Rebuilding a minibinder against a NIPSNAP domain

The target is a NIPSNAP domain-containing protein from Chloroflexota, and the binder is an 87-residue minibinder. Every structure and every binding effect described here is inferred by computation; none has been measured.

Target sequence: MAILQRRIFYGKVGKGAELIEHVRRMDAIMTDHGVVNSMKVLSDFNSGRTDRTDRIVVEFRYDSLSDMESVETQMLTEPGSQKDFDEFVAGLGELIHHSEVEHWRLHS

Starting binder sequence: SPPEEDLSPDELLELRFERTKRRVMVLFKRLVLNEGRLTGDDYKEISEEMHEFLDEMEPGDDPEETVAEAREEVERLRERIRERWRQ

Computed backbone of the complex, before any changes:
Amino acid sequence: MAILQRRIFYGKVGKGAELIEHVRRMDAIMTDHGVVNSMKVLSDFNSGRTDRTDRIVVEFRYDSLSDMESVETQMLTEPGSQKDFDEFVAGLGELIHHSEVEHWRLHS
Amino acid sequence: SPPEEDLSPDELLELRFERTKRRVMVLFKRLVLNEGRLTGDDYKEISEEMHEFLDEMEPGDDPEETVAEAREEVERLRERIRERWRQ
């Protein structure tokens, strides 16, 4: 069963652009360490919703739960990626109010 | 890296220590990846608690006891985070 993972970042006021650049660095980090990923970075536009201005959604698609677990394990245990992950996490602390994570089954 | 049979006792101890540190880091980072809601301050606290735990580790520590202690620390941290969300 294919899975869509959404990581939703509620950016501090005015930090949306910086947050986009920050999460895009994670894509580069994963690629540099050979972690194949399907990362998409989304921001709301033209919805008439002002509460979404600095809200960023990062999506990952996995072919299965075990595929997701394998990719996450690789990311966490690869020596170079651990340091880059630490820096990524520290940066998030400066940019967001909070984050949420969601896991969706794809029924198509 | 050289085969383990070619390592001295001190080198084997250091290899064990590095492996244990990686196991500890994985536990804290899984909290970051899997907790349903985290504030910016939560991200900072998790990182700080992990580094404090790692800084207190010594090569002579028993790996399984150390990992068990790290699990307990992560669980306490998870409960503090969830309690704050209830406020």

1. What happens when two polar residues on the binder's first helix are swapped, R22→T/N34→Y? R22 only grazes the target's Q82, and N34 makes just slight contact with E72 and V101. Predicted affinity is higher, and both edits are carried forward. T22 now rests on the target's T77, while Y34 lies against E72 and hydrogen-bonds to it. A tyrosine offers both a broad ring and a hydroxyl, which may be why it finds more to do here than asparagine, though R22→T came along too.

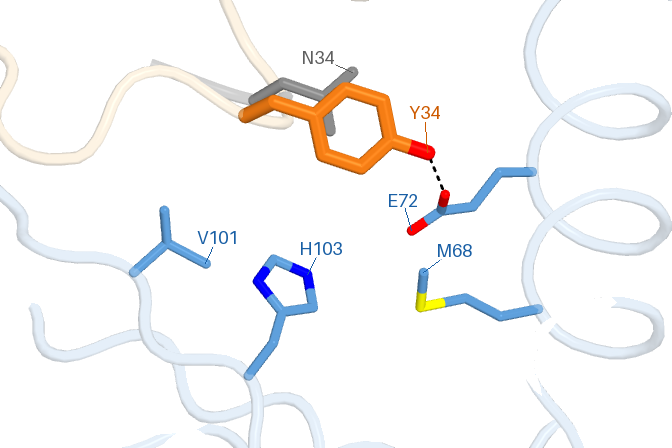
The binder's N34→Y edit, with the old side chain in gray, the new one in orange and the target's E72, V101, M68 and H103 in blue. In every panel, a dashed line is a polar contact in that particular model; the text goes by what most predictions agree on, which may be fewer bonds.

2. Can the start of the binder's second helix take bulkier, uncharged side chains, G40→H/K44→M? G40 pairs backbone to backbone with the target's H97, and K44 lies on G93 and forms a salt bridge with E94. The round brings a large predicted loss, so the template stands. H40 keeps the backbone pairing and adds contacts with G93, but M44 holds nothing on the target, and Y43 loses its touch on S99. Methionine has no charge to offer E94, a likely part of the cost.

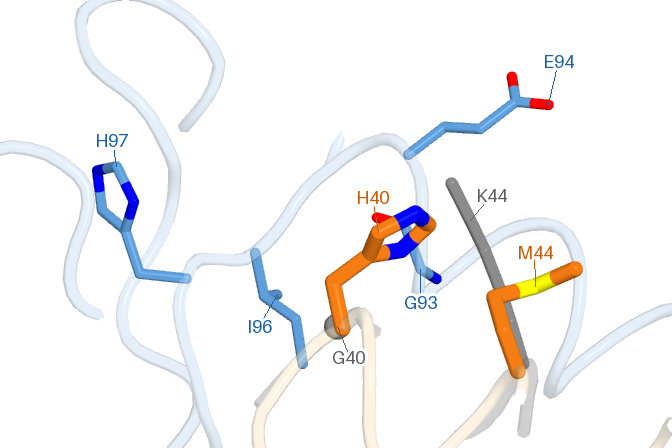
The G40→H/K44→M edits beside the target's G93, E94, I96 and H97.

3. What if aromatic rings replace a strand leucine and the same lysine, L38→H/K44→Y? L38 pairs its backbone with that of the target's S99, and K44 again serves E94 and G93. Predicted affinity is far lower, and neither edit is kept. The modelled complex no longer settles into a trustworthy arrangement, so there are no new contacts to interpret and no way to tell which edit does the harm.

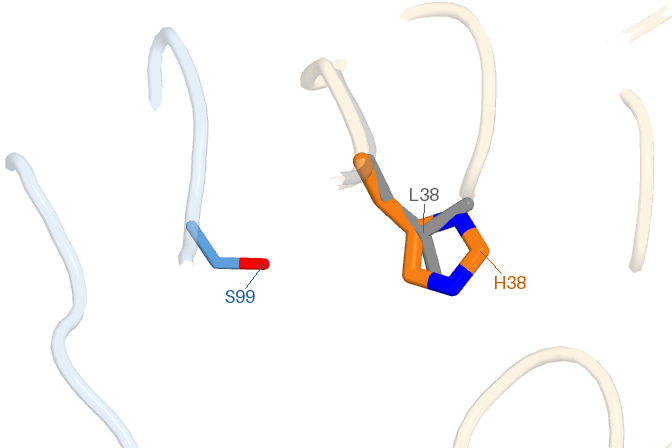
The binder's L38→H edit near the target's S99.

4. Does the binder need the hydroxyl on Y43? The edits are R37→Y/Y43→F. R37, on the strand, lies against the target's E100; Y43, on the second helix, nestles among V89, L92, I96 and S99 and hydrogen-bonds to S99. The prediction is a loss, and the template is unchanged. F43 keeps all four neighbors but cannot make the hydrogen bond, which may account for some of the drop. Y37 moves to H98, and W85 lets go of that same residue.

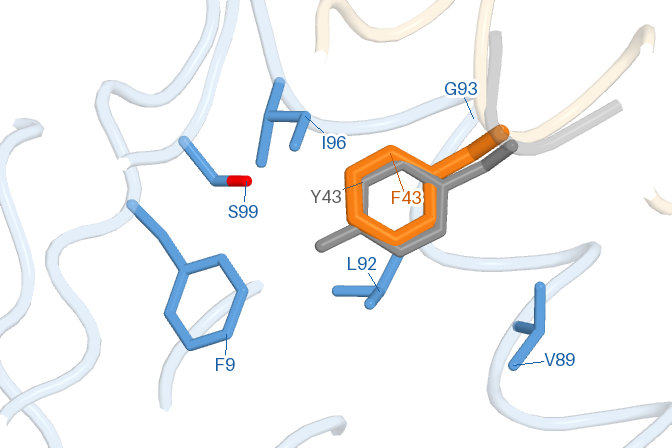
The binder's Y43→F edit among the target's V89, L92, I96, S99, F9 and G93.

5. What do three edits at once do: K29→L/G36→P/S47→R? K29, on the first helix, lies over the target's L76 and F85. G36, in a loop, pairs its backbone with V101, and S47, on the second helix, has no lasting contact. Here comes a large predicted gain, and all three become part of the template. L29 and P36 keep their predecessors' contacts, while R47 forms a salt bridge with D86, hydrogen-bonds to its backbone and covers V89 and A90. Opposite charges meeting at D86 probably help, but the three edits cannot be separated.

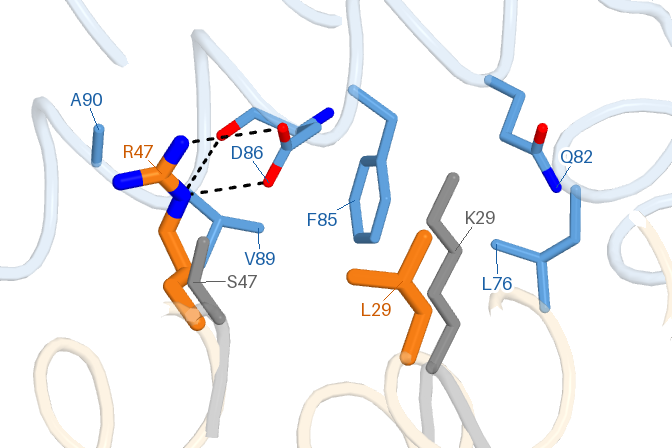
The K29→L and S47→R edits beside the target's L76, Q82, F85, D86, V89 and A90.

6. Is there room for a larger ring at position 33, in L33→F/Y34→H/G40→L? L33 sits among the target's E72, M75, L76 and F85, with its backbone bonded to R7. Y34 holds E72, and G40 pairs with H97. Predicted affinity falls a long way, and the template stays put. F33 gives up only M75, H34 keeps its hydrogen bond to E72, and L40 presses on G93 while keeping its backbone pairing. Added bulk at 33 or 40 may crowd the interface, but the contacts alone show little damage.

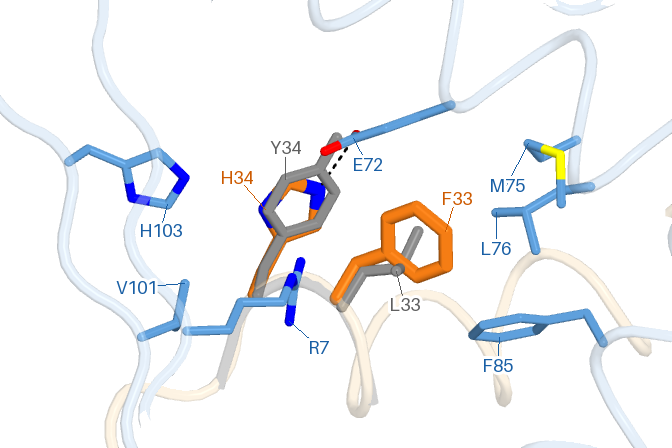
The L33→F and Y34→H edits around the target's R7, E72, M75, L76, F85, V101 and H103.

7. Can position 29 be a proline, with a phenylalanine on the strand, L29→P/L38→F? L29 covers the target's L76 and F85, and L38 pairs its backbone with S99. The answer is a steep predicted loss, and neither edit is adopted. P29 keeps L76 but drops F85; nearby, V26 loses L76, V32 loses V89 and L33 loses F85. F38 still pairs with S99. Proline fits poorly in the middle of a helix, which would be consistent with contacts slipping along this one.

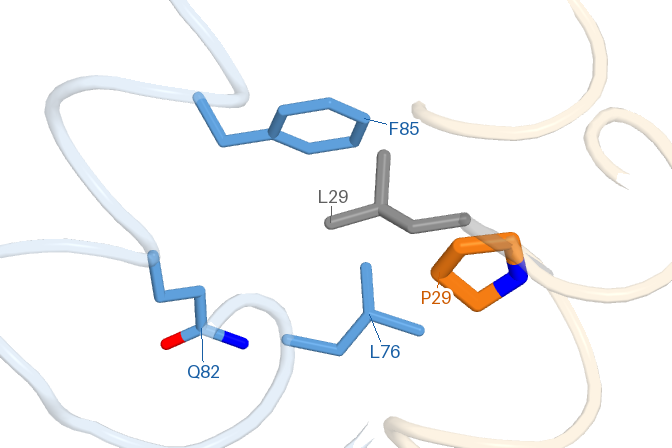
The binder's L29→P edit near the target's L76, Q82 and F85.

8. Would a tyrosine suit position 29 better, alongside a new ring on the second helix, L29→Y/M50→F? L29 rests on the target's L76 and F85, while M50 makes only faint contact with D86. Predicted affinity is essentially unchanged, so the template is retained. Y29 reaches L76, F85, D86 and V89 and hydrogen-bonds to D86, while F50 touches D86 as faintly as before. L33 loses F85 and Y43 loses G93, so gains and losses may roughly cancel.

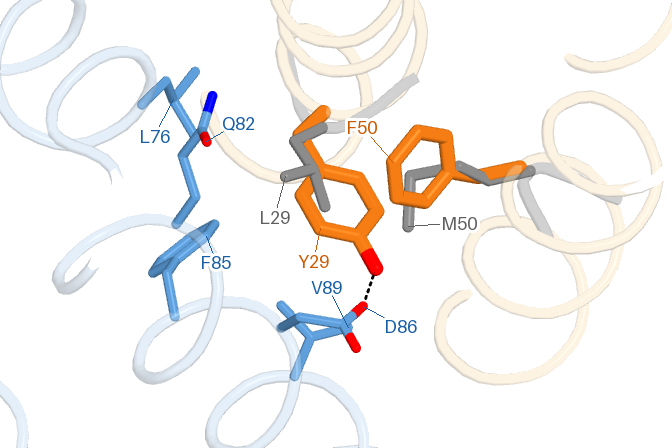
The L29→Y/M50→F edits facing the target's L76, Q82, F85, D86 and V89.

9. What if a charge goes in at 33 and one comes out at 47, L33→K/R47→Y? L33 occupies the greasy patch of M75, L76 and F85 and also touches the target's E72; R47 holds D86 and covers V89 and A90. Predicted affinity is much lower, and the edits are dropped. K33 gains a salt bridge with E72 and reaches M68, but leaves M75, L76 and F85. Y47 merely leans on D86. A charged side chain is probably a poor substitute for a greasy one in this patch.

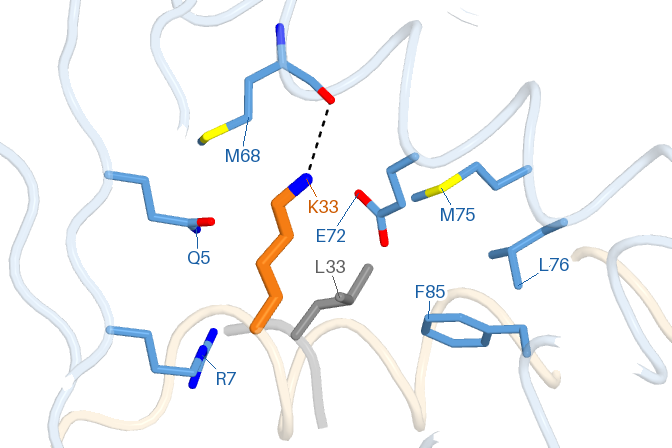
The binder's L33→K edit near the target's R7, E72, M75, L76, F85, Q5 and M68.

10. Is any positive charge good enough at 47, and can the strand carry a polar residue, L38→Q/R47→K? L38 pairs its backbone with the target's S99; R47 has its salt bridge and backbone hydrogen bond at D86, plus V89 and A90. The round gives a predicted loss, leaving the template alone. K47 keeps the salt bridge and A90 but loses V89 and the bond to D86's backbone. Q38 preserves the strand pairing. Lysine's smaller head group may hold this spot less fully, though Q38 could share the blame.

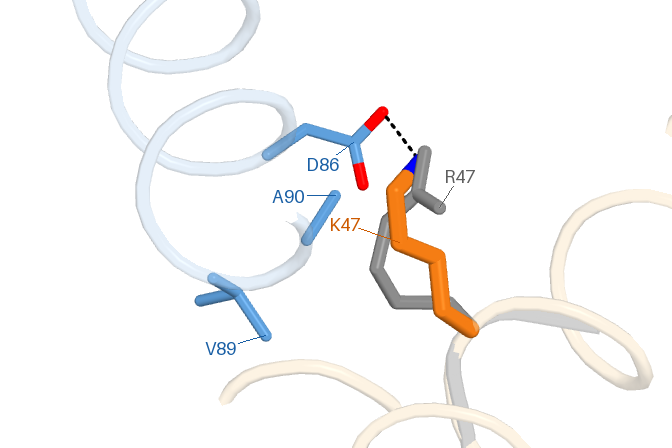
The binder's R47→K edit beside the target's D86, V89 and A90.

11. How do three changes along the second helix fare together, G40→S/K44→R/R47→I? G40 pairs with the target's H97, K44 bridges to E94, and R47 grips D86, V89 and A90. Predicted affinity is lower, and none of them is kept. S40 adds a hydrogen bond to G93's backbone, but R44 finds no lasting partner and I47 retains only V89. Isoleucine cannot answer D86's charge, a plausible contributor among the three.

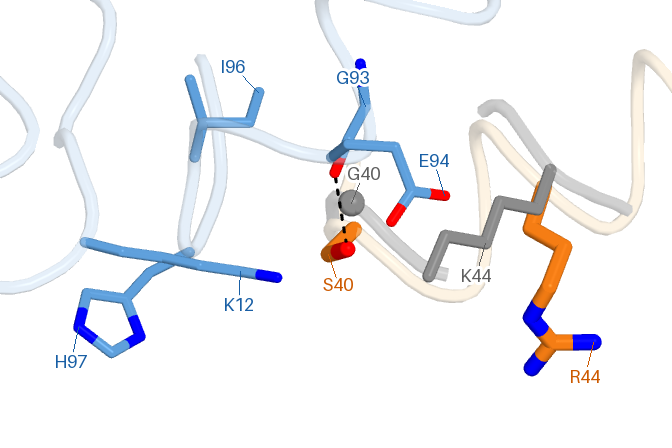
The G40→S/K44→R edits near the target's K12, G93, E94, I96 and H97.

12. What does trimming one side chain and charging another do, V32→A/Y34→D? V32, on the first helix, touches the target's V89, and Y34 touches and hydrogen-bonds to E72. There is a predicted gain, and both edits join the template. A32 still meets V89, while D34 sits close to E72, negative beside negative. T22 shifts from T77 to Q82, V26 adds T77, and L29 trades L76 for Q82. The contacts do not explain this result, since like charges would normally be expected to cost something.

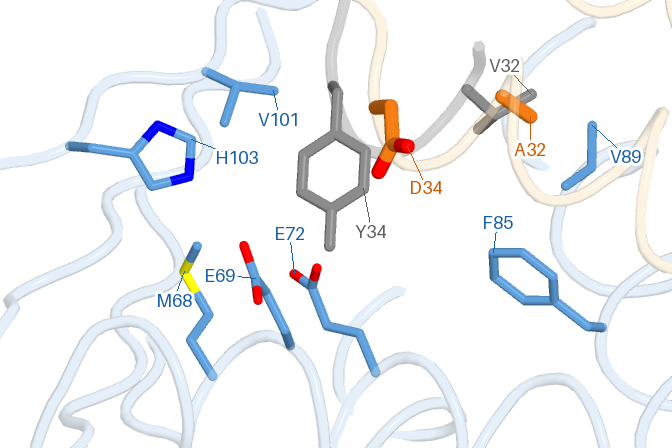
The V32→A/Y34→D edits around the target's E72, V89, M68, E69, F85, V101 and H103.

13. Can the loop and strand swap their residues for other greasy ones, P36→L/L38→I? P36 pairs its backbone with the target's V101, and L38 makes two backbone hydrogen bonds to S99. A large predicted loss follows, and the template remains. L36 keeps its pairing, but I38 keeps only one of its two bonds. On the first helix, V26 loses T77, L29 loses D86 and L33 loses M75. These changes look modest beside the size of the drop, so the cause stays open.

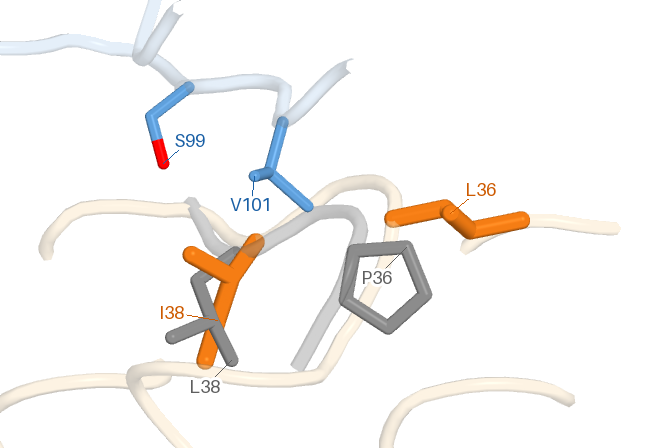
The P36→L/L38→I edits beside the target's S99 and V101.

14. Does a methionine on the strand sit better with lysine at 47, L38→M/R47→K? L38 has its two backbone bonds to the target's S99, and R47 its full set at D86, V89 and A90. Predicted affinity drops sharply, and the pair is left out. M38 keeps one bond. K47 keeps the salt bridge and A90 but again loses V89 and the bond to D86's backbone. As before, lysine's lesser reach across this site may matter, but M38 is not cleared.

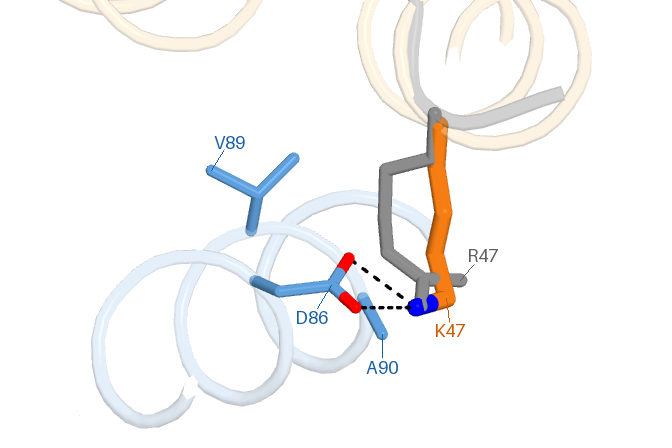
The binder's R47→K edit, made here with L38→M, near the target's D86, V89 and A90.

15. Could two added positive charges help, M25→R/E72→R? Both are binder residues: M25, on the first helix, lies on the target's Q82, while the binder's own E72, on the third helix, has no lasting contact. The prediction is lower affinity, so the template holds. R25 still lies on Q82 and R72 reaches nothing. L29 loses Q82, and L38 loses one backbone bond to S99. Nothing in the new contacts clearly accounts for the loss.

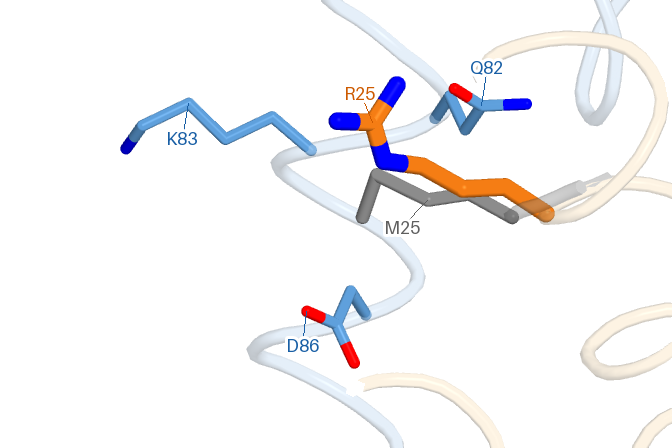
The binder's M25→R edit near the target's Q82, K83 and D86.

16. Are close relatives interchangeable at two contact positions, L29→M/K44→R? L29 touches the target's Q82, F85 and D86; K44 covers G93 and bridges to E94, despite K12 nearby. Another predicted loss, and neither edit is taken up. M29 keeps F85 and D86 but not Q82. R44 keeps the salt bridge and hydrogen-bonds to G93's backbone. T22 also loses Q82 and V26 loses T77, so a slightly looser first helix is one possible reading.

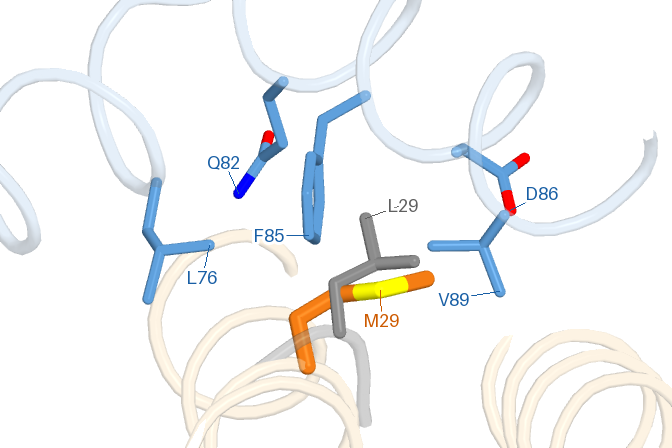
The binder's L29→M edit facing the target's L76, Q82, F85, D86 and V89.

The best design overall is the one from round 12, with predicted affinity far higher than the start. It carries R22→T, K29→L, V32→A, N34→D, G36→P and S47→R.

Final binder sequence: SPPEEDLSPDELLELRFERTKTRVMVLFLRLALDEPRLTGDDYKEIREEMHEFLDEMEPGDDPEETVAEAREEVERLRERIRERWRQ

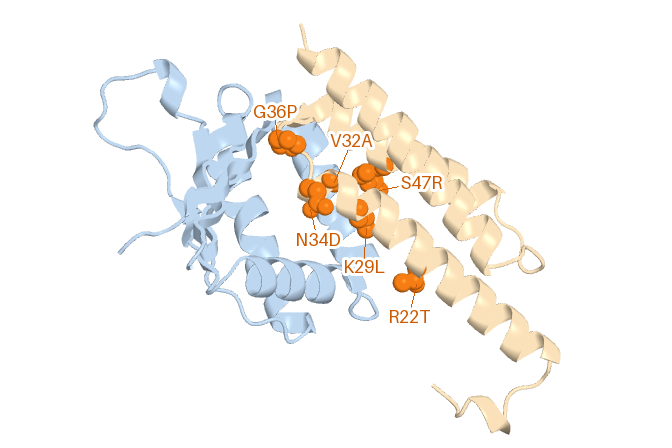
The whole final complex, target in pale blue and binder in pale orange, with the side chains that differ from the start shown as orange spheres.

What does this target want from a binder? The predictions favor a greasy face on the first helix. Leucine at 33 sits among the target's M75, L76 and F85, and the rounds with phenylalanine or lysine there fare far worse. Position 29 favors leucine beside F85; tyrosine comes out level, methionine does worse in company, and proline is best avoided. Alanine is enough at 32. Position 34 is less clear: tyrosine and aspartate both appear in improved designs, histidine in a much poorer one.

On the second helix, the predictions favor tyrosine at 43, among V89, L92 and I96 with a hydrogen bond to S99. They favor arginine at 47 to meet D86, with lysine, tyrosine and isoleucine all in losing rounds, and lysine at 44 to meet E94. Glycine at 40 looks safest, since histidine, leucine and serine all accompany losses. So does leucine at 38, where five replacements keep poor company, and proline at 36 is better supported than leucine. Most of these edits came in groups, so each preference is a lead to test singly, not a settled rule.